# Minibinder design against a Pseudomonas MarR family regulator

An arginine in a loop of the target, a MarR family DNA-binding transcriptional regulator from Pseudomonas, was the landmark of this site: both the loop and the second helix of the 64-residue starting binder met it. The binder's first helix lay across a mix of hydrophobic and mostly basic charged side chains. All structures and binding outcomes described here came from computation, and none was measured.

Target sequence: MLDLKNPTTQQAAMEAFFFGYQAFTAKADEMLERRGLSRVHQRIVFFIARYPGLSVKELLTALGVSKQALNIPLRQLMEMYLVNSVASQTDKRKRLLELTEDGAHFEQSLRREQVKLLQRVFAEAGEAAVDGWLAVNKALGENR

Starting binder: MTPRQREVYIDAVMAIFMNQDEIPQGGPKGEEFDELIDRVYAFKATGSQAAFDRLEAALEEFES

Each trial made one mutation in the current lead, meaning the best design up to that point.

## Helix 1 beside target R75 and K67

Trial 1 changed D to W at position 11, where the binder's aspartate formed a salt bridge with target R75. Predicted affinity was about the same, and the starting design remained the current lead. The tryptophan rested against R75, and binder M18 picked up a contact with target V56. An aromatic ring can sit favorably against arginine, which may have made up for the missing charge pair.

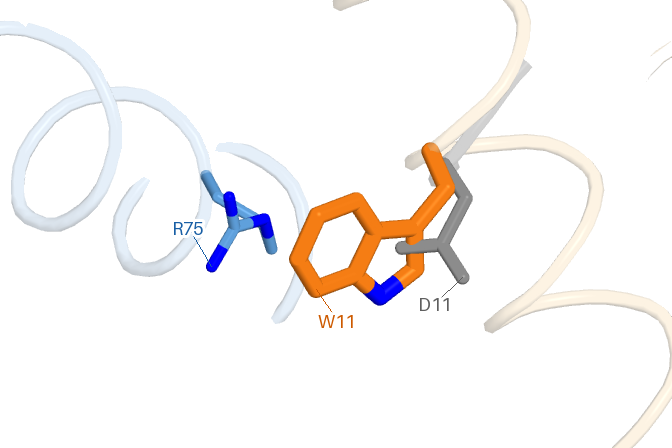
D to W at position 11 beside target R75, with the old side chain in gray, the new one in orange and the target in blue. Only one of the repeated predictions is pictured each time, with dashes for its possible hydrogen bonds; a bond that most other predictions lack is treated as absent in the text.

In trial 2, the mutation was N to H at position 19, a helix 1 residue that only grazed target K67. It left predicted affinity essentially unchanged and was not kept. The histidine made no consistent contact with the target, suggesting that this position contributed little with either side chain.

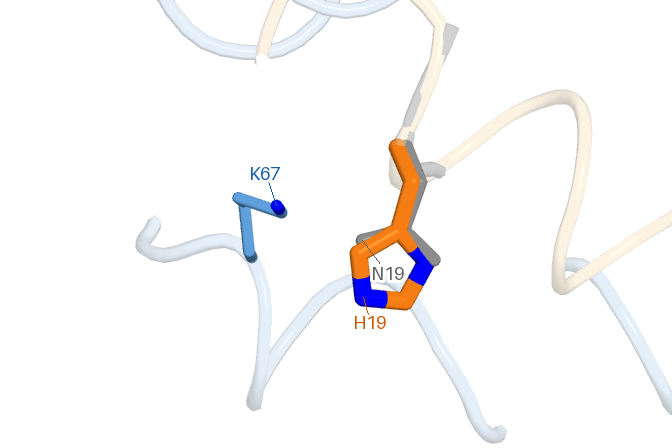
N to H at position 19, shown with target K67.

## Helix 2 and the patch around target M78

Trial 3 substituted I to V at position 37 in helix 2, where the isoleucine lay against the target's loop arginine, R93. Predicted affinity was higher, and the variant became the current lead. Valine touched the same arginine, so the contacts did not explain the gain. One possibility is that the shorter side chain fitted more easily beside the target loop.

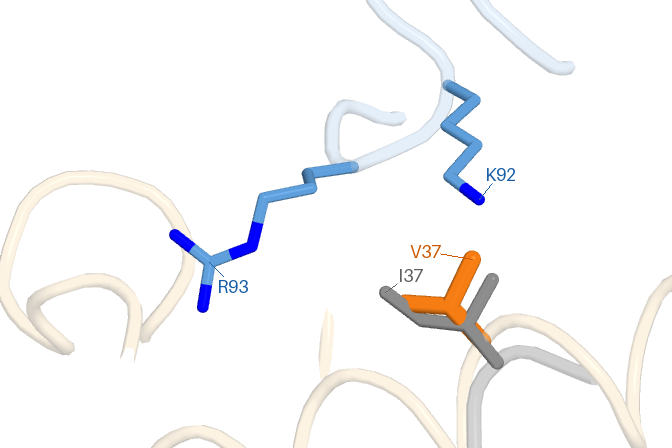
I to V at position 37, with target K92 and R93.

Trial 4 introduced I to Y at position 10 in helix 1, replacing a side chain that sat against target M78 and E79. The result was much lower predicted affinity, so the isoleucine stayed. The variant could not be placed reliably on the target, which left its contacts unknown. A large, rigid phenol ring may have been too bulky for the space that isoleucine occupied.

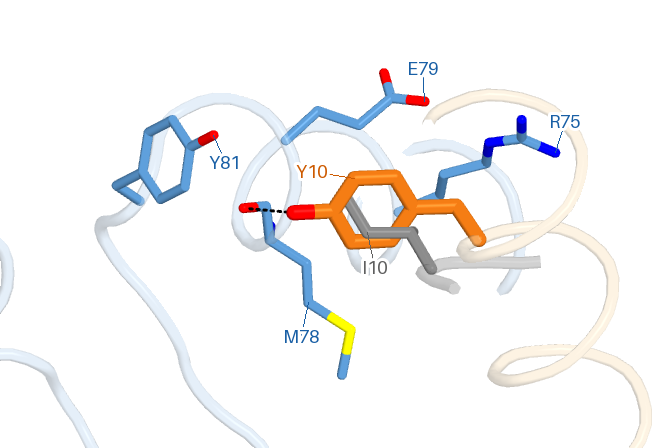
I to Y at position 10, with target R75, M78, E79 and Y81.

Trial 5 reversed a charge in helix 2 with K to E at position 44, where the lysine had no lasting contact with the target. Predicted affinity was much higher, and this design, which also carried V37, took over as the current lead. The glutamate formed a salt bridge with target R95. Binder Y41 also came against R95, while binder M14, F17 and M18 shifted some of their contacts. Replacing a positive charge near a basic part of the target with a complementary one was the likely source of the gain.

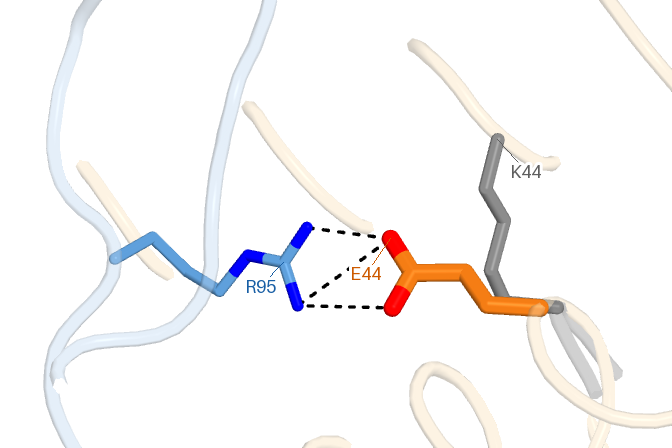
K to E at position 44, shown with target R95.

## The binder loop beside target R93 and K94

For trial 6, the mutation was Q to W at position 25, a binder loop residue that leaned on target R93. Predicted affinity held level, and the current lead was retained. Tryptophan lay against R93 as well, but binder V37 lost its contact with that arginine and some helix 1 contacts were exchanged. The larger surface apparently brought no net benefit.

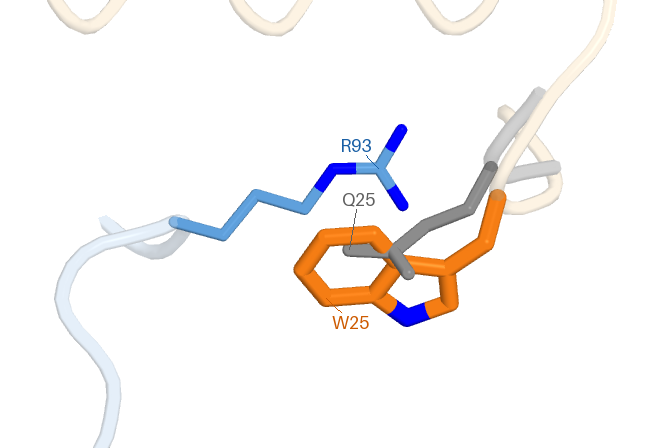
Q to W at position 25, shown with target R93.

Trial 7 tested Q to Y at position 20. This loop glutamine touched target K94 and hydrogen-bonded to the backbone of target R95. With predicted affinity about the same, the mutation was set aside. Tyrosine gave up the hydrogen bond and rested on target R93 and K94, while binder D21 gained a salt bridge with target K67. The gains and losses may have balanced, or the hydrogen bond may have been worth little.

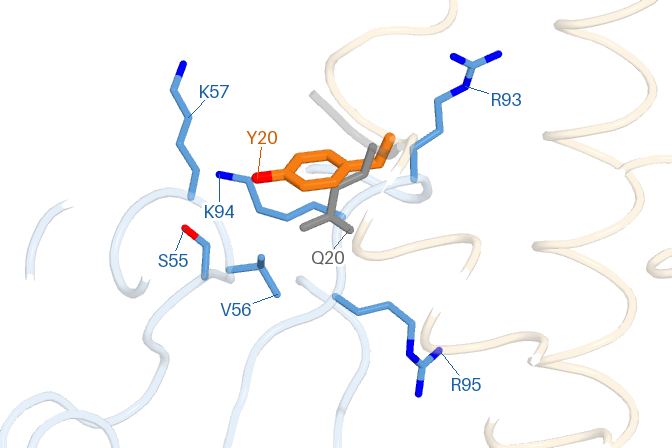
Q to Y at position 20, with target S55, V56, K57, R93, K94 and R95.

## The binder helices from target Y81 to K92 and R95

Trial 8 changed R to W at position 6, early in helix 1. The arginine lay against target Y81 and hydrogen-bonded both to it and to the backbone of target M78. Predicted affinity was lower, and the current lead kept its arginine. Tryptophan still touched Y81 and found a hydrogen bond to the backbone of target E79, but the original bonds were gone. The flexible arginine, with its several donor groups, probably matched this polar spot better.

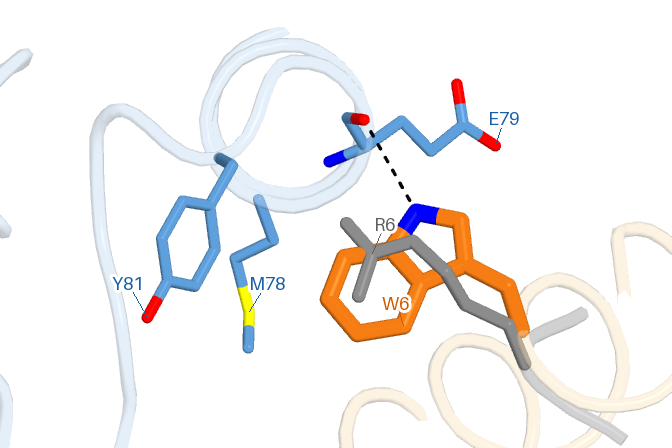
R to W at position 6, with target M78, E79 and Y81.

In trial 9, I to E at position 16 replaced a helix 1 side chain that rested against target R95. Predicted affinity came out much lower, and the mutation was dropped. No dependable binding pose emerged. Although glutamate can pair with arginine, the isoleucine may have supplied nonpolar packing against the arginine's long side chain that a carboxylate could not replace.

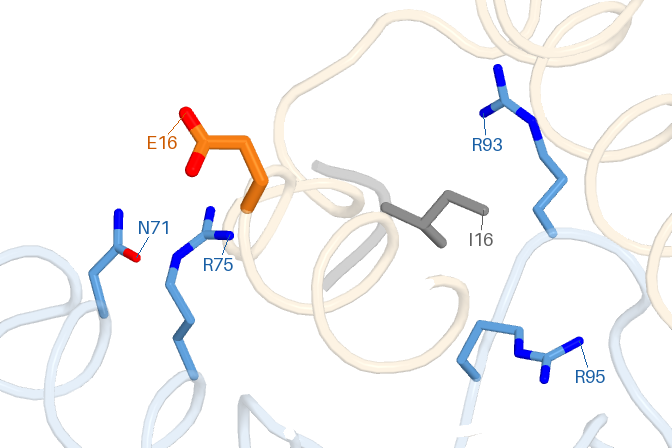
I to E at position 16, laid onto the earlier design's pose, with target N71, R75, R93 and R95.

Trial 10 lengthened an acidic side chain in helix 2 through D to E at position 38. In the current lead, the aspartate formed a salt bridge with target K92. There was no appreciable change in predicted affinity, and D38 stayed. The glutamate had no stable target partner, and binder V37 lost contact with target R93. The K92 salt bridge therefore seemed dispensable, as solvent-exposed charge pairs often are.

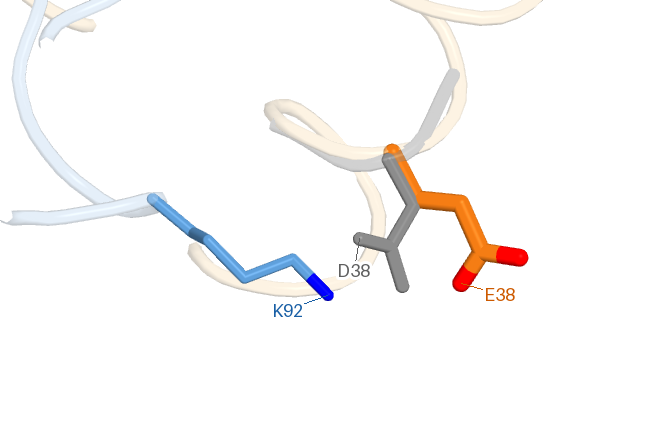
D to E at position 38, shown with target K92.

Trial 11 tried I to E at position 10, again replacing the isoleucine that contacted target M78 and E79. This variant had lower predicted affinity and was not carried forward. The glutamate touched target R75 and M78, but its negative charge sat close to that of target E79, and repulsion was a plausible cause. Together with the tyrosine result, this suggested a preference for a moderately sized nonpolar residue.

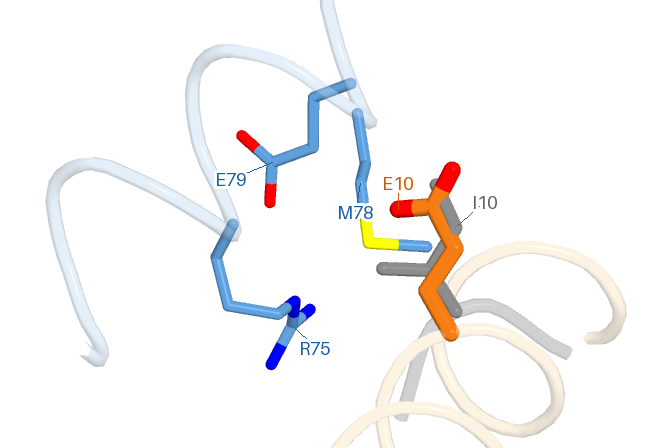
I to E at position 10, with target R75, M78 and E79.

## Backbone hydrogen bonds at the binder loop

Trial 12 made the mutation Q to S at position 20, shortening the residue that reached target K94 and the backbone of target R95. Predicted affinity barely moved, so the current lead stood. Serine made neither interaction and only brushed target R93. Since both a large and a small replacement were tolerated, the glutamine's contacts were probably not essential.

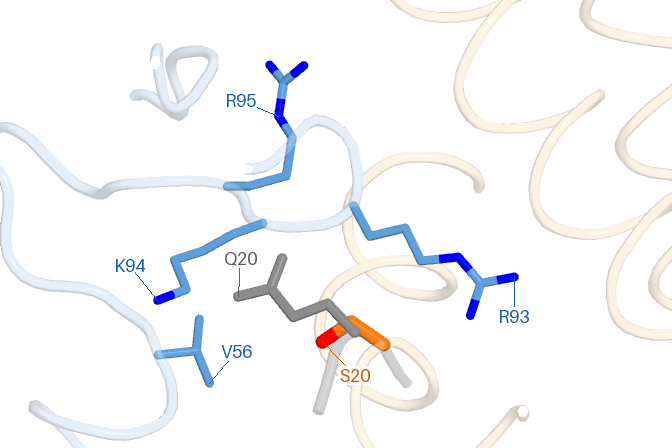
Q to S at position 20, with target V56, R93, K94 and R95.

Trial 13 changed I to S at position 23, a loop residue whose backbone hydrogen-bonded to target R93. The variant was comparable in predicted affinity and was not adopted. Serine had only a marginal contact with R93, and binder Q25 also lost touch with it. This stretch of the binder loop appeared to add little to the hold on that arginine.

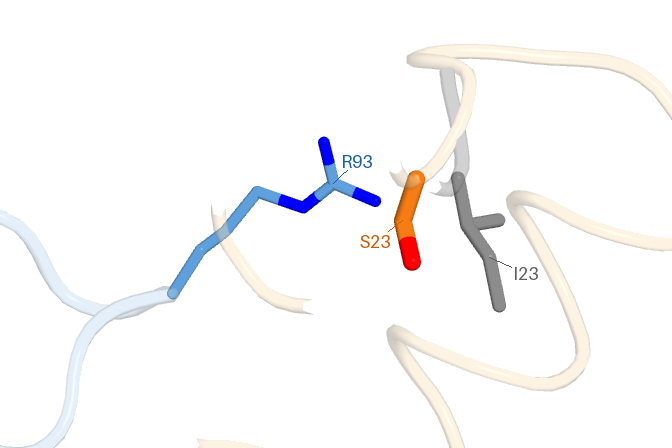
I to S at position 23, shown with target R93.

## The binder helices facing target R95, L74 and R93

Trial 14 placed a neutral polar side chain in helix 1 with I to Q at position 16, where isoleucine lay against target R95. Predicted affinity was much lower, and I16 was retained. As with glutamate, the variant gave no trustworthy pose. Negative charge alone could not account for both results, which made the loss of a branched hydrophobic side chain the likelier explanation.

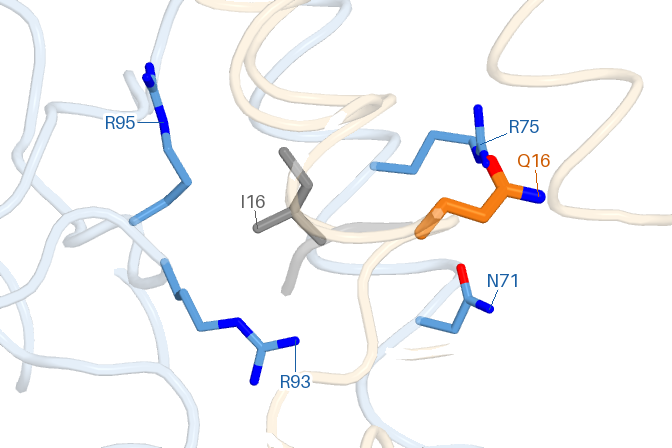
I to Q at position 16, laid onto the earlier design's pose, with target N71, R75, R93 and R95.

In trial 15, E to W at position 44 replaced the helix 2 glutamate that paired with target R95. Predicted affinity fell far below that of the current lead, which kept E44. Tryptophan found no steady partner on the target, and several helix 1 contacts rearranged. Of the lysine, glutamate and tryptophan seen here, only glutamate engaged R95, supporting the inference that this salt bridge mattered.

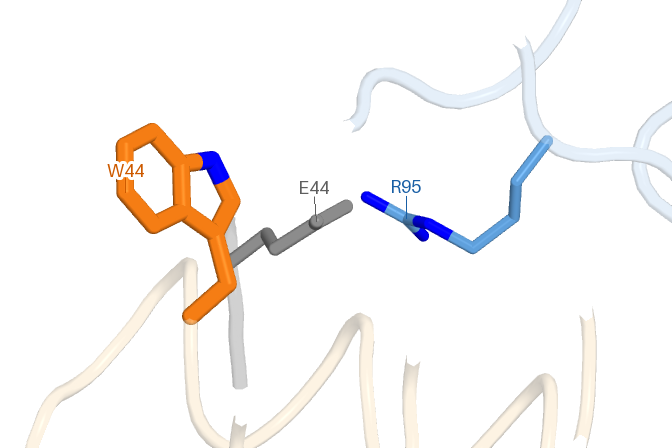
E to W at position 44, shown with target R95.

Trial 16 introduced M to D at position 14 in helix 1, where methionine nestled against target N71, L74 and R75. Much lower predicted affinity followed, and the methionine stayed. Aspartate scarcely reached N71 and R75 and no longer touched L74. It was probably too short and too polar to fill that space, and it formed no compensating salt bridge with the arginine.

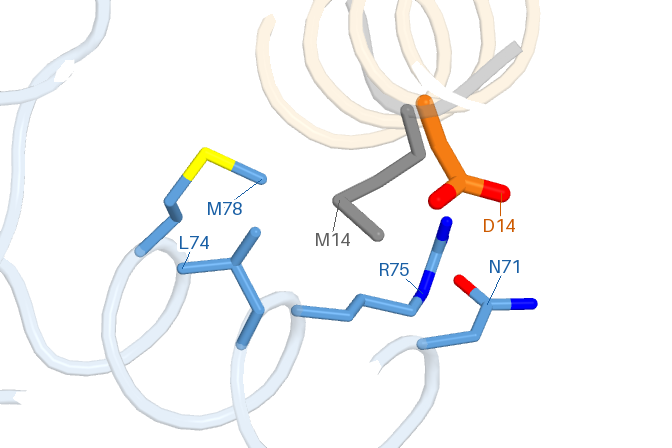
M to D at position 14, with target N71, L74, R75 and M78.

Trial 17 added a hydroxyl group through F to Y at position 33, where the helix 2 phenylalanine lay against target R93. Predicted affinity was higher, making this variant the current lead. Tyrosine preserved the packing and added a hydrogen bond to the backbone of R93. That bond was the likely reason, although contacts made by binder M14, F17, M18 and V37 also shifted.

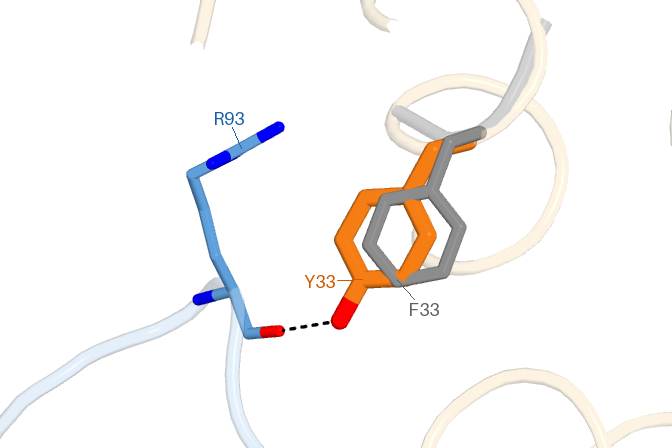
F to Y at position 33, shown with target R93.

## The whole interface

The best design overall combined I to V at position 37, K to E at position 44 and F to Y at position 33. Its predicted affinity was much higher than that of the starting binder, and its interface was modelled with confidence.

Final binder: MTPRQREVYIDAVMAIFMNQDEIPQGGPKGEEYDELVDRVYAFEATGSQAAFDRLEAALEEFES

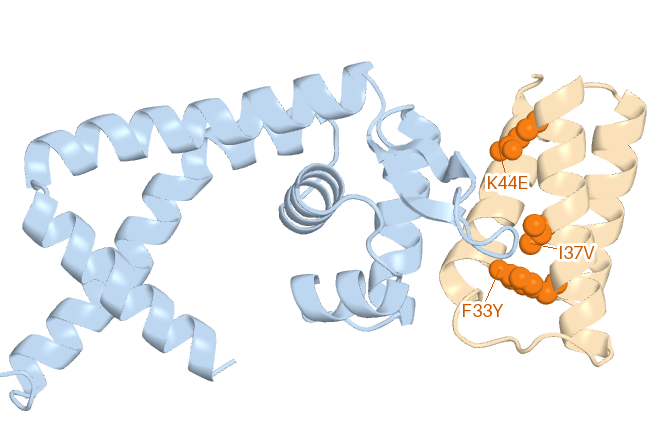
The final complex, with the target in pale blue, the binder in pale orange and the side chains that differ from the start as orange spheres.

The predictions favored a binder with a hydrophobic face on helix 1: a moderately sized nonpolar residue at position 10 against target M78, a long one at 14 against target L74, and a branched one at 16 against target R95. Arginine at position 6 supplied hydrogen bonds around target Y81. Binder V13, F17 and M18 also lined this face but were never varied. On helix 2, the predictions favored glutamate at 44 to pair with target R95, tyrosine at 33 to lie against target R93 and bond to its backbone, and valine over isoleucine at 37.

The mutations tried at binder positions 11, 19, 20, 23, 25 and 38 made little predicted difference. The changes to avoid were polar or acidic replacements at 10, 14 and 16, a bulky ring at 10, and tryptophan at 6 or 44. Although the site was rich in basic residues, added negative charge was favored only where it reached a partner without displacing hydrophobic packing.